# Side-chain changes in a minibinder against a phage integrase

The target was a phage integrase from Rhodobacterales.

Target sequence: MPKVKARPKHHKAMDWRCVPAFYADLKARNAMAAKALMFTCLTGSRTGEVLGLRWEEIDLEAGLWTCPAIRMKTGDDHRVPLTDEMVAIIEPLRAMQSEFVFEGQKRNKPLSNMSMLMLLRRMQVEGVTVHGFRSTFRDWASAPHLVRSKHGARISGIRMWQRHLTTMAS

Starting binder sequence: GLRELKRELRELLTEEEFERFLRMAEEERERAAEEYRGEGPLTAEEFMEVALEEYIELVRRDPEAFRRKLRRVRR

Here is the predicted structure of the unmutated complex.
Amino acid sequence: MPKVKARPKHHKAMDWRCVPAFYADLKARNAMAAKALMFTCLTGSRTGEVLGLRWEEIDLEAGLWTCPAIRMKTGDDHRVPLTDEMVAIIEPLRAMQSEFVFEGQKRNKPLSNMSMLMLLRRMQVEGVTVHGFRSTFRDWASAPHLVRSKHGARISGIRMWQRHLTTMAS
Amino acid sequence: GLRELKRELRELLTEEEFERFLRMAEEERERAAEEYRGEGPLTAEEFMEVALEEYIELVRRDPEAFRRKLRRVRR
Repeated sequence: MPKVKARPKHHKAMDWRCVPAFYADLKARNAMAAKALMFTCLTGSRTGEVLGLRWEEIDLEAGLWTCPAIRMKTGDDHRVPLTDEMVAIIEPLRAMQSEFVFEGQKRNKPLSNMSMLMLLRRMQVEGVTVHGFRSTFRDWASAPHLVRSKHGARISGIRMWQRHLTTMAS
Repeated sequence: GLRELKRELRELLTEEEFERFLRMAEEERERAAEEYRGEGPLTAEEFMEVALEEYIELVRRDPEAFRRKLRRVRR
């Protein structure tokens, strides 16, 4: 009965069952990297989409983030609803008056990817990359024990995911 | 450890590419240290381990993306 310890050529995605505790730990931190990681977890977006997030893409009144086609691998605009949890993360950051939502070290420069990776290291999260949270969301959405309704599946999927993150850990 | 990770990346790169990686990693560490201030001090050894793990994976997954990143580092 061999235990195969598959070291690191596997998927670099966190088990979705572990994300609520991870998210709660992020919320307790003050670093910009923690805020960007929280946003990544909540949306399942790619690292470049989150780190490149500009205030011009955010419409707080309409409750919508539109990532323009030019920044998407698909070449189409990508629209993400701004839930209350997402707004709570980003709205206070407007005071920085930066071009980027998640500003880095230099004025009007985005946060570095390495800042998020270093935070993962400090949180003792091994074998996981920031890129992997998109796969984590997909794994959750595909889990065979979850009942999914065709009715409202697209929008309610992200809201149910965020409920999973915030209810089980908080 | 760090020594084994450095050896692993050196085997995937030319000497010139590895030297450029080291310069890139130091630039990234300086930037990250400022951005990471709220989480305590950032050691060079800790950072290098994280960077090596990330870039070994990137070189294997997408070597063209890695080399584009290296070319942006000035000598």

All structures and binding outcomes described here were predicted by computation, and none was measured experimentally.

## Trial 1: E34K

With E34K, the binder was predicted to bind worse than its parent, the starting design. Its Glu34, in helix 2, had only grazed target Gln105, yet the lysine variant could not be placed reliably on the target. So marginal a contact did not explain the loss, although the reversal of charge may have mattered.

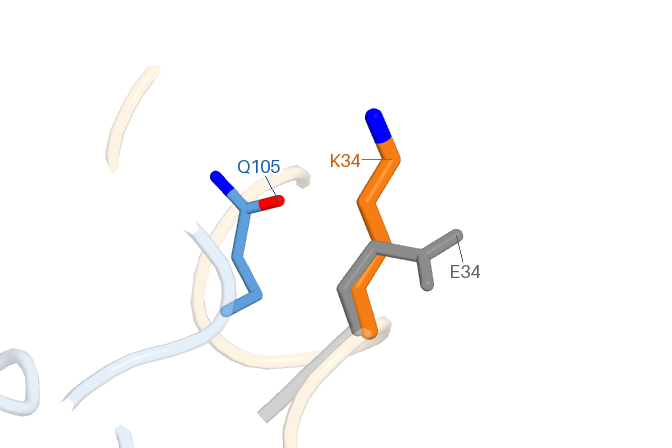
E34K beside target Gln105, with the old side chain in gray, the new one in orange and the target in blue. Only one of the repeated predictions is pictured each time, with dashes for its possible hydrogen bonds; a bond that most other predictions lack is treated as absent in the text.

## Trial 2: E46T

The change E46T weakened predicted binding. In the parent, Glu46 of helix 3 rested against target Met118 and formed a salt bridge with target Arg122. The variant had no well-defined binding position, perhaps because the short, neutral threonine could not replace that ion pair.

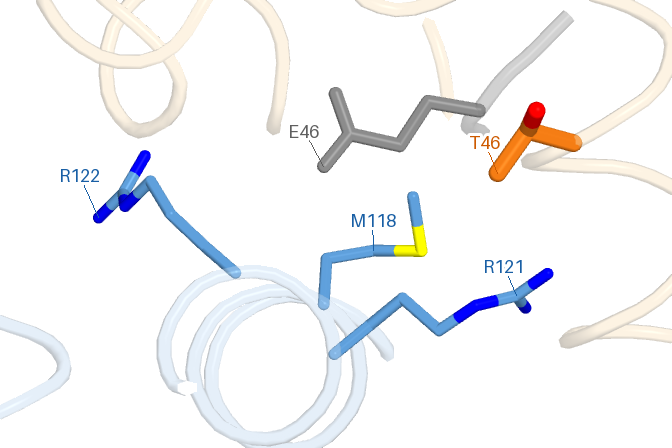
E46T with target Met118, Arg121 and Arg122.

## Trial 3: A32T and G40Y

A variant combining A32T and G40Y was predicted to bind worse. Binder Ala32, in helix 2, had lightly touched target Ser112, while Gly40, in the following loop, had brushed target Arg122. With larger residues at both sites, the modelled complex became uncertain. Crowding or a loss of loop flexibility may have contributed, but the two changes could not be judged separately.

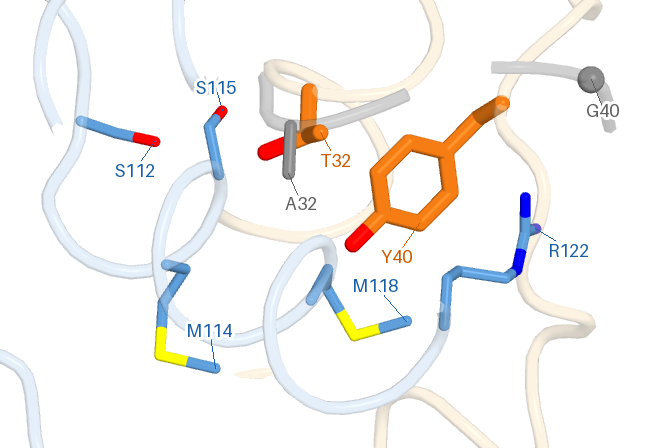
A32T and G40Y, overlaid on the parent's pose, with target Ser112, Met114, Ser115, Met118 and Arg122.

## Trial 4: E54Y

The E54Y variant was predicted to bind better and became the parent. Glu54, in binder helix 3, had lain against target Leu117. Tyrosine kept that contact, reached target Met114 and formed a hydrogen bond with target Asn113. An aromatic ring probably suited the nonpolar methionine and leucine better than a carboxylate did.

Elsewhere, binder Tyr55 met target Met114, and binder Arg31 gained a hydrogen bond to the backbone of target Pro110. Binder Glu39 lost its packing against target Arg29.

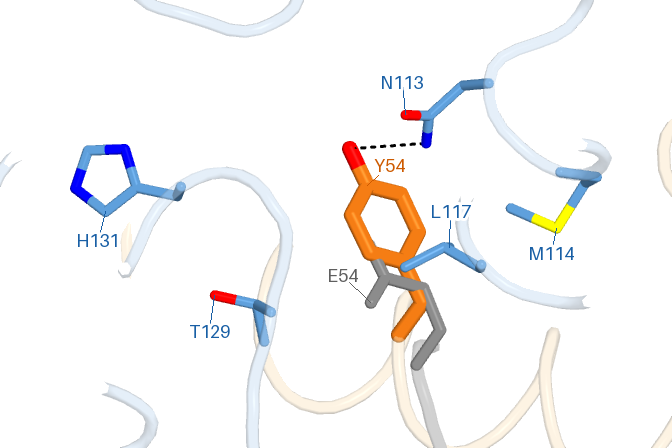
E54Y with target Asn113, Met114 and Leu117.

## Trial 5: L42W and D62W

Together, L42W and D62W made predicted binding worse. At binder loop position 42, tryptophan contacted target Met118 as leucine had. Binder Asp62, in another loop, had skimmed target Lys73, whereas Trp62 found no lasting partner. Binder Arg31 also came away from target Pro110 and Ser112, and binder Tyr36 from target Met118. The added bulk may have disturbed the fit, though neither tryptophan was tested alone.

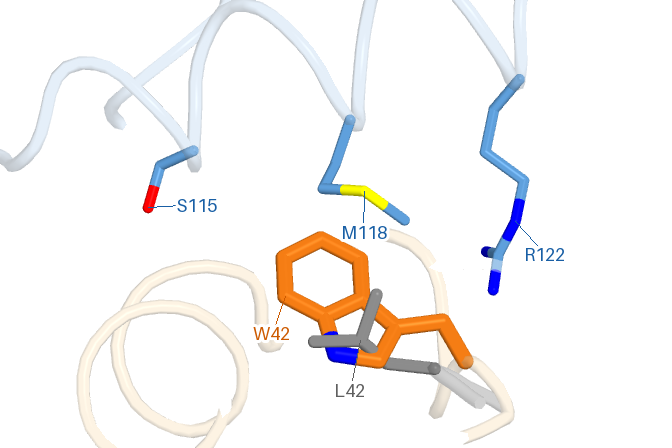
L42W with target Ser115, Met118 and Arg122.

## Trial 6: E35H and Y54H

Introducing E35H and Y54H gave a design predicted to bind far worse. In the parent, Glu35 of helix 2 nestled against target Gly104, Gln105 and Leu111. It formed hydrogen bonds with the target's Gln105 backbone, Ser112 and Ser115. Histidine preserved the packing but, of those bonds, only the one to Ser115.

Binder His54 still reached target Asn113 and Leu117 but not Met114, and binder Arg31 lost its hold on target Pro110 and Ser112. Both the thinner hydrogen-bond network and the smaller ring at position 54 were plausible causes.

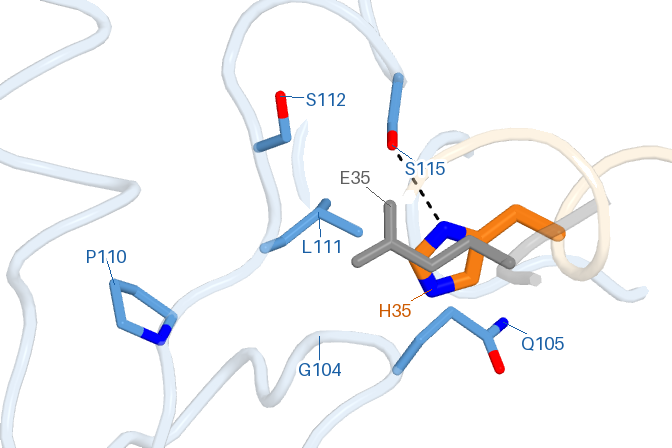
E35H with target Gly104, Gln105, Leu111, Ser112 and Ser115.

## Trial 7: L42F and E53K

Predicted binding improved with L42F and E53K, and both were carried forward. Binder Phe42 lay against target Met118, as leucine had. In binder helix 3, Glu53 had made only glancing contact with target Arg121, and Lys53 made no consistent contact. Binder Glu39 regained its packing against target Arg29, while binder Glu46 eased away from Met118.

Aromatic rings often pair well with methionine, but the contacts did not show which change was responsible.

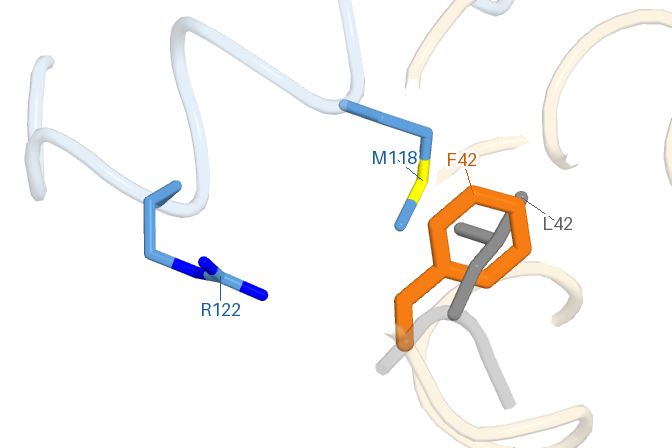
L42F with target Met118 and Arg122.

## Trial 8: Y54L and E57R

The design carrying Y54L and E57R was predicted to bind worse than the new parent. Binder Leu54 retained target Leu117, but neither it nor its neighbor Tyr55 reached target Met114, which met binder Val50 instead. Binder position 57 merely traded a faint contact with target His11 for one with Thr129. Loss of the broad tyrosine ring was a plausible cause, although the arginine could also have contributed.

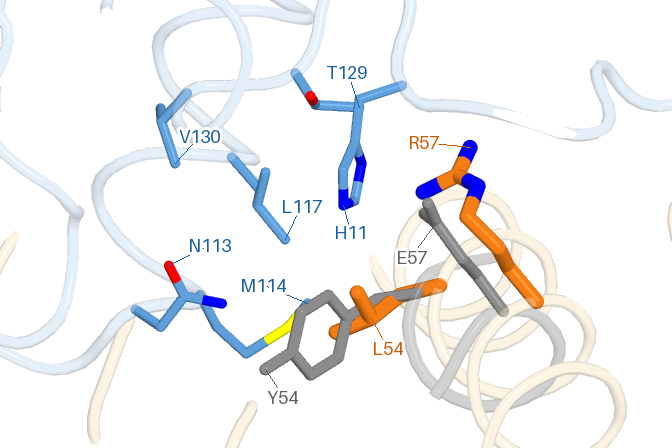
Y54L and E57R with target His11, Met114, Leu117 and Thr129.

## Trial 9: E35D and Y54N

When E35D was paired with Y54N, predicted binding became far worse. Binder Asp35 lost the glutamate's packing and hydrogen bonds and only grazed target Ala31. Aspartate carries the same charge on a shorter side chain, which suggested that reach mattered here. However, binder Asn54 and Tyr55 also lost contact with target Met114, so the decline could not be assigned to position 35 alone.

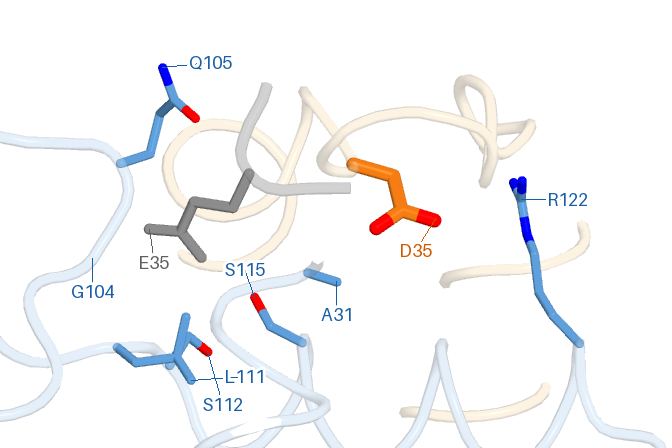
E35D with target Ala31, Gly104, Gln105, Leu111 and Ser112.

## Trial 10: F47H

The single change F47H left the binder predicted to bind far worse. Phe47, in binder helix 3, had packed against target Met114 and Met118, and with histidine no dependable arrangement of the complex emerged. The smaller, more polar ring was probably a poor match for these methionines.

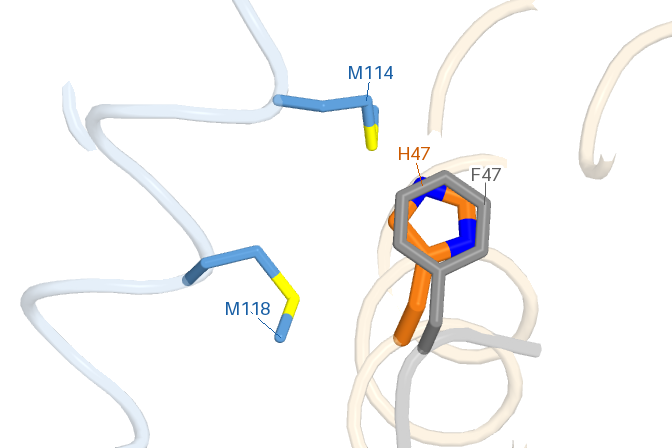
F47H with target Met114 and Met118.

## Trial 11: E35N

E35N caused a large drop in predicted binding. The parent's Glu35 had hydrogen-bonded to the target loops at Gln105 and Ser112, whereas the variant lacked a convincing placement altogether. This trial isolated position 35. Asparagine, being shorter and uncharged, presumably could not sustain the same bonds.

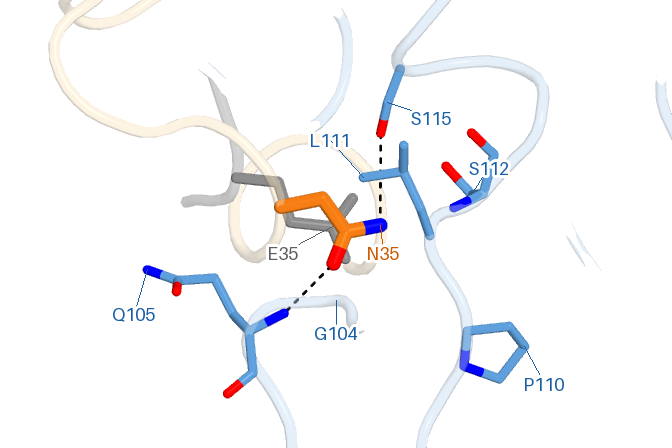
E35N with target Gly104, Gln105, Leu111, Ser112 and Ser115.

## Trial 12: Y36L

With Y36L, the design was predicted to bind better, and it became the parent. Tyr36, in binder helix 2, had contacted target Met118, Leu119 and Arg122, with a hydrogen bond to the arginine. Leucine settled against target Ser115 and Met118. Since a hydrogen bond was given up, the contacts alone did not account for the gain; a compact nonpolar side chain may simply have fitted more easily against the target helix.

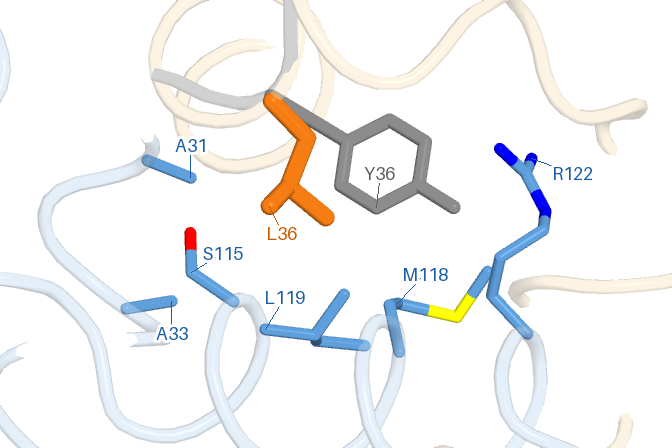
Y36L with target Ser115, Met118, Leu119 and Arg122.

## Trial 13: E35F and E46A

The combination of E35F and E46A was predicted to bind far worse. The variant took up no reliable position on the target. Phenylalanine had no polar group to replace the hydrogen bonds from binder Glu35 to target Gln105, Ser112 and Ser115. Binder Glu46 had only brushed target Met118 and Arg121 in this parent, making E35F the likelier cause, although trial 2 had shown that position 46 could matter too.

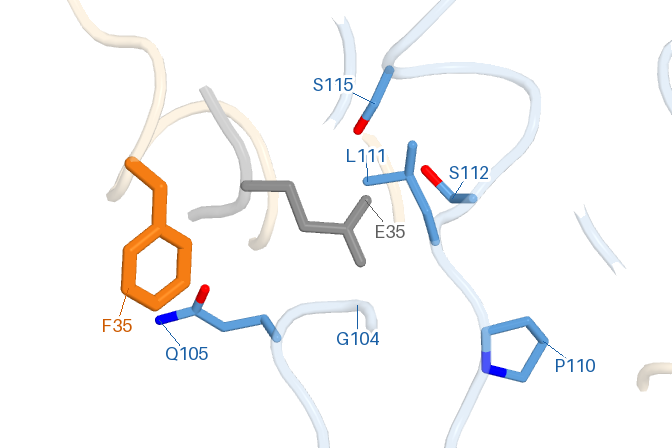
E35F, overlaid on the parent's pose, with target Gln105, Leu111, Ser112 and Ser115.

## Trial 14: A32Y

Predicted binding was far worse after A32Y. In the parent, Ala32 sat against target Met114. Tyrosine kept this contact and added target Ser112, but binder Glu28 lost its own contact with Met114. Binder Phe42, meanwhile, gained one with target Arg122. These modest exchanges did not readily explain so large an effect, and the ring may have been too bulky for a site where helix 2 ran close to the target.

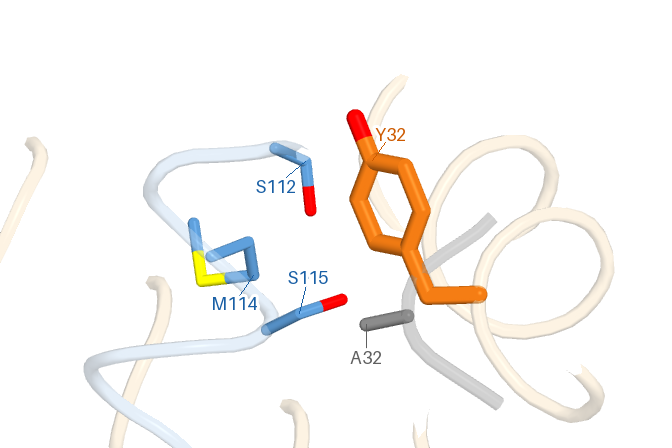
A32Y with target Ser112, Met114 and Ser115.

## Trial 15: E35L

The E35L variant was predicted to bind far worse. Binder Leu35 touched only target Leu111 and made none of the glutamate's hydrogen bonds. The binder also shifted, separating its Leu36 from target Ser115 and its Glu39 from target Ala31. Nonpolar packing apparently could not substitute for a polar anchor at this site.

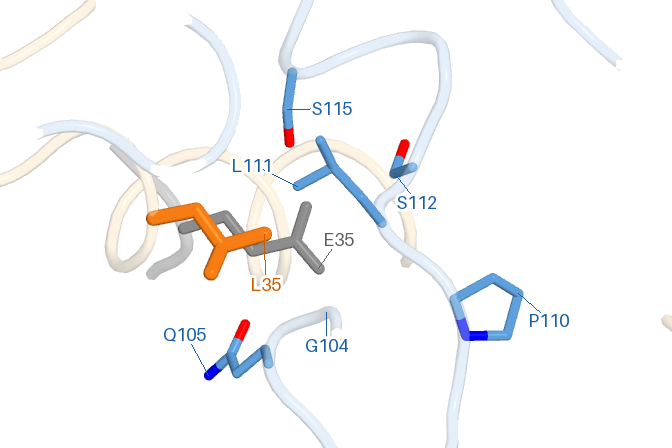
E35L with target Gly104, Gln105, Leu111, Ser112 and Ser115.

## Trial 16: E57F

E57F left predicted binding about the same, and the parent was retained. Binder Glu57 had lain just within reach of target His10, and phenylalanine formed no persistent contact. Target Met114 lost binder Tyr54 and Tyr55 as partners but gained binder Val50, which suggested that this packing could rearrange at little cost.

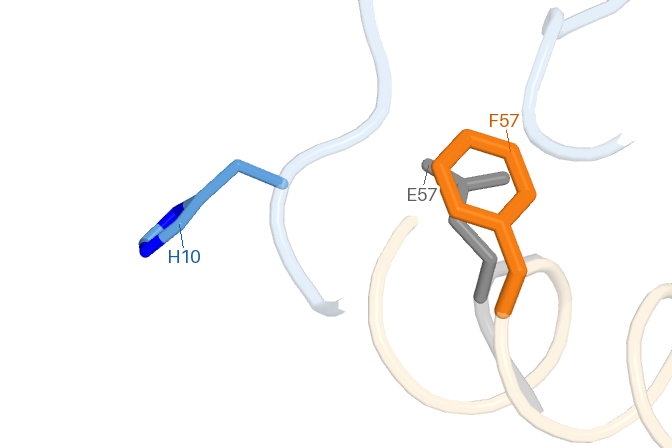
E57F with target His10.

## The final design

The best design came from trial 12 and carried Y36L, L42F, E53K and E54Y. It was predicted to bind far better than the starting design, with a confidently modelled interface.

Final binder sequence: GLRELKRELRELLTEEEFERFLRMAEEERERAAEELRGEGPFTAEEFMEVALKYYIELVRRDPEAFRRKLRRVRR

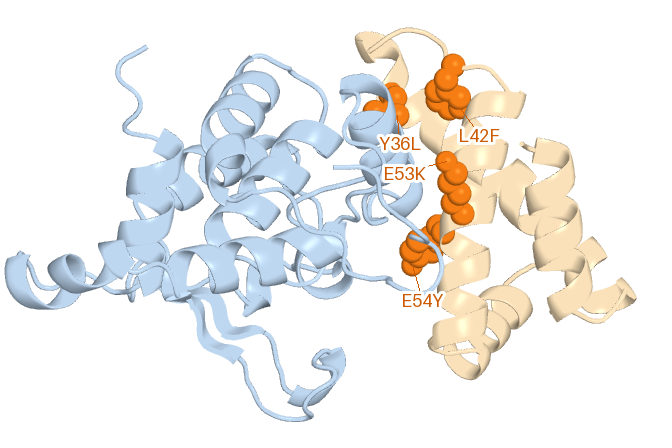
The final complex, with the target in pale blue, the binder in pale orange and the side chains that differ from the start as orange spheres.

## What this target wants from a binder

The predictions favored glutamate at binder position 35, where it hydrogen-bonded to target Gln105, Ser112 and Ser115. Every variant that replaced it, alone or with another change, was predicted to bind far worse.

They also favored nonpolar cover for target Met114, Leu117 and Met118. On the binder, this meant phenylalanine at 47, tyrosine at 54 and leucine at 36, supported by Val50 and Tyr55, with a small alanine at 32. Phe42 joined this surface, although its benefit was never separated from that of E53K, which left a lysine near the like charge of target Arg121.

Around this patch, binder Glu39 and Glu49 formed salt bridges with target Arg29 and Arg121, respectively, though neither was varied. The predictions also favored keeping the binder's glutamates at 34 and 46. They argued against bulk at 32 and a polar ring at 47, and gave no reward for an aromatic residue at the peripheral position 57.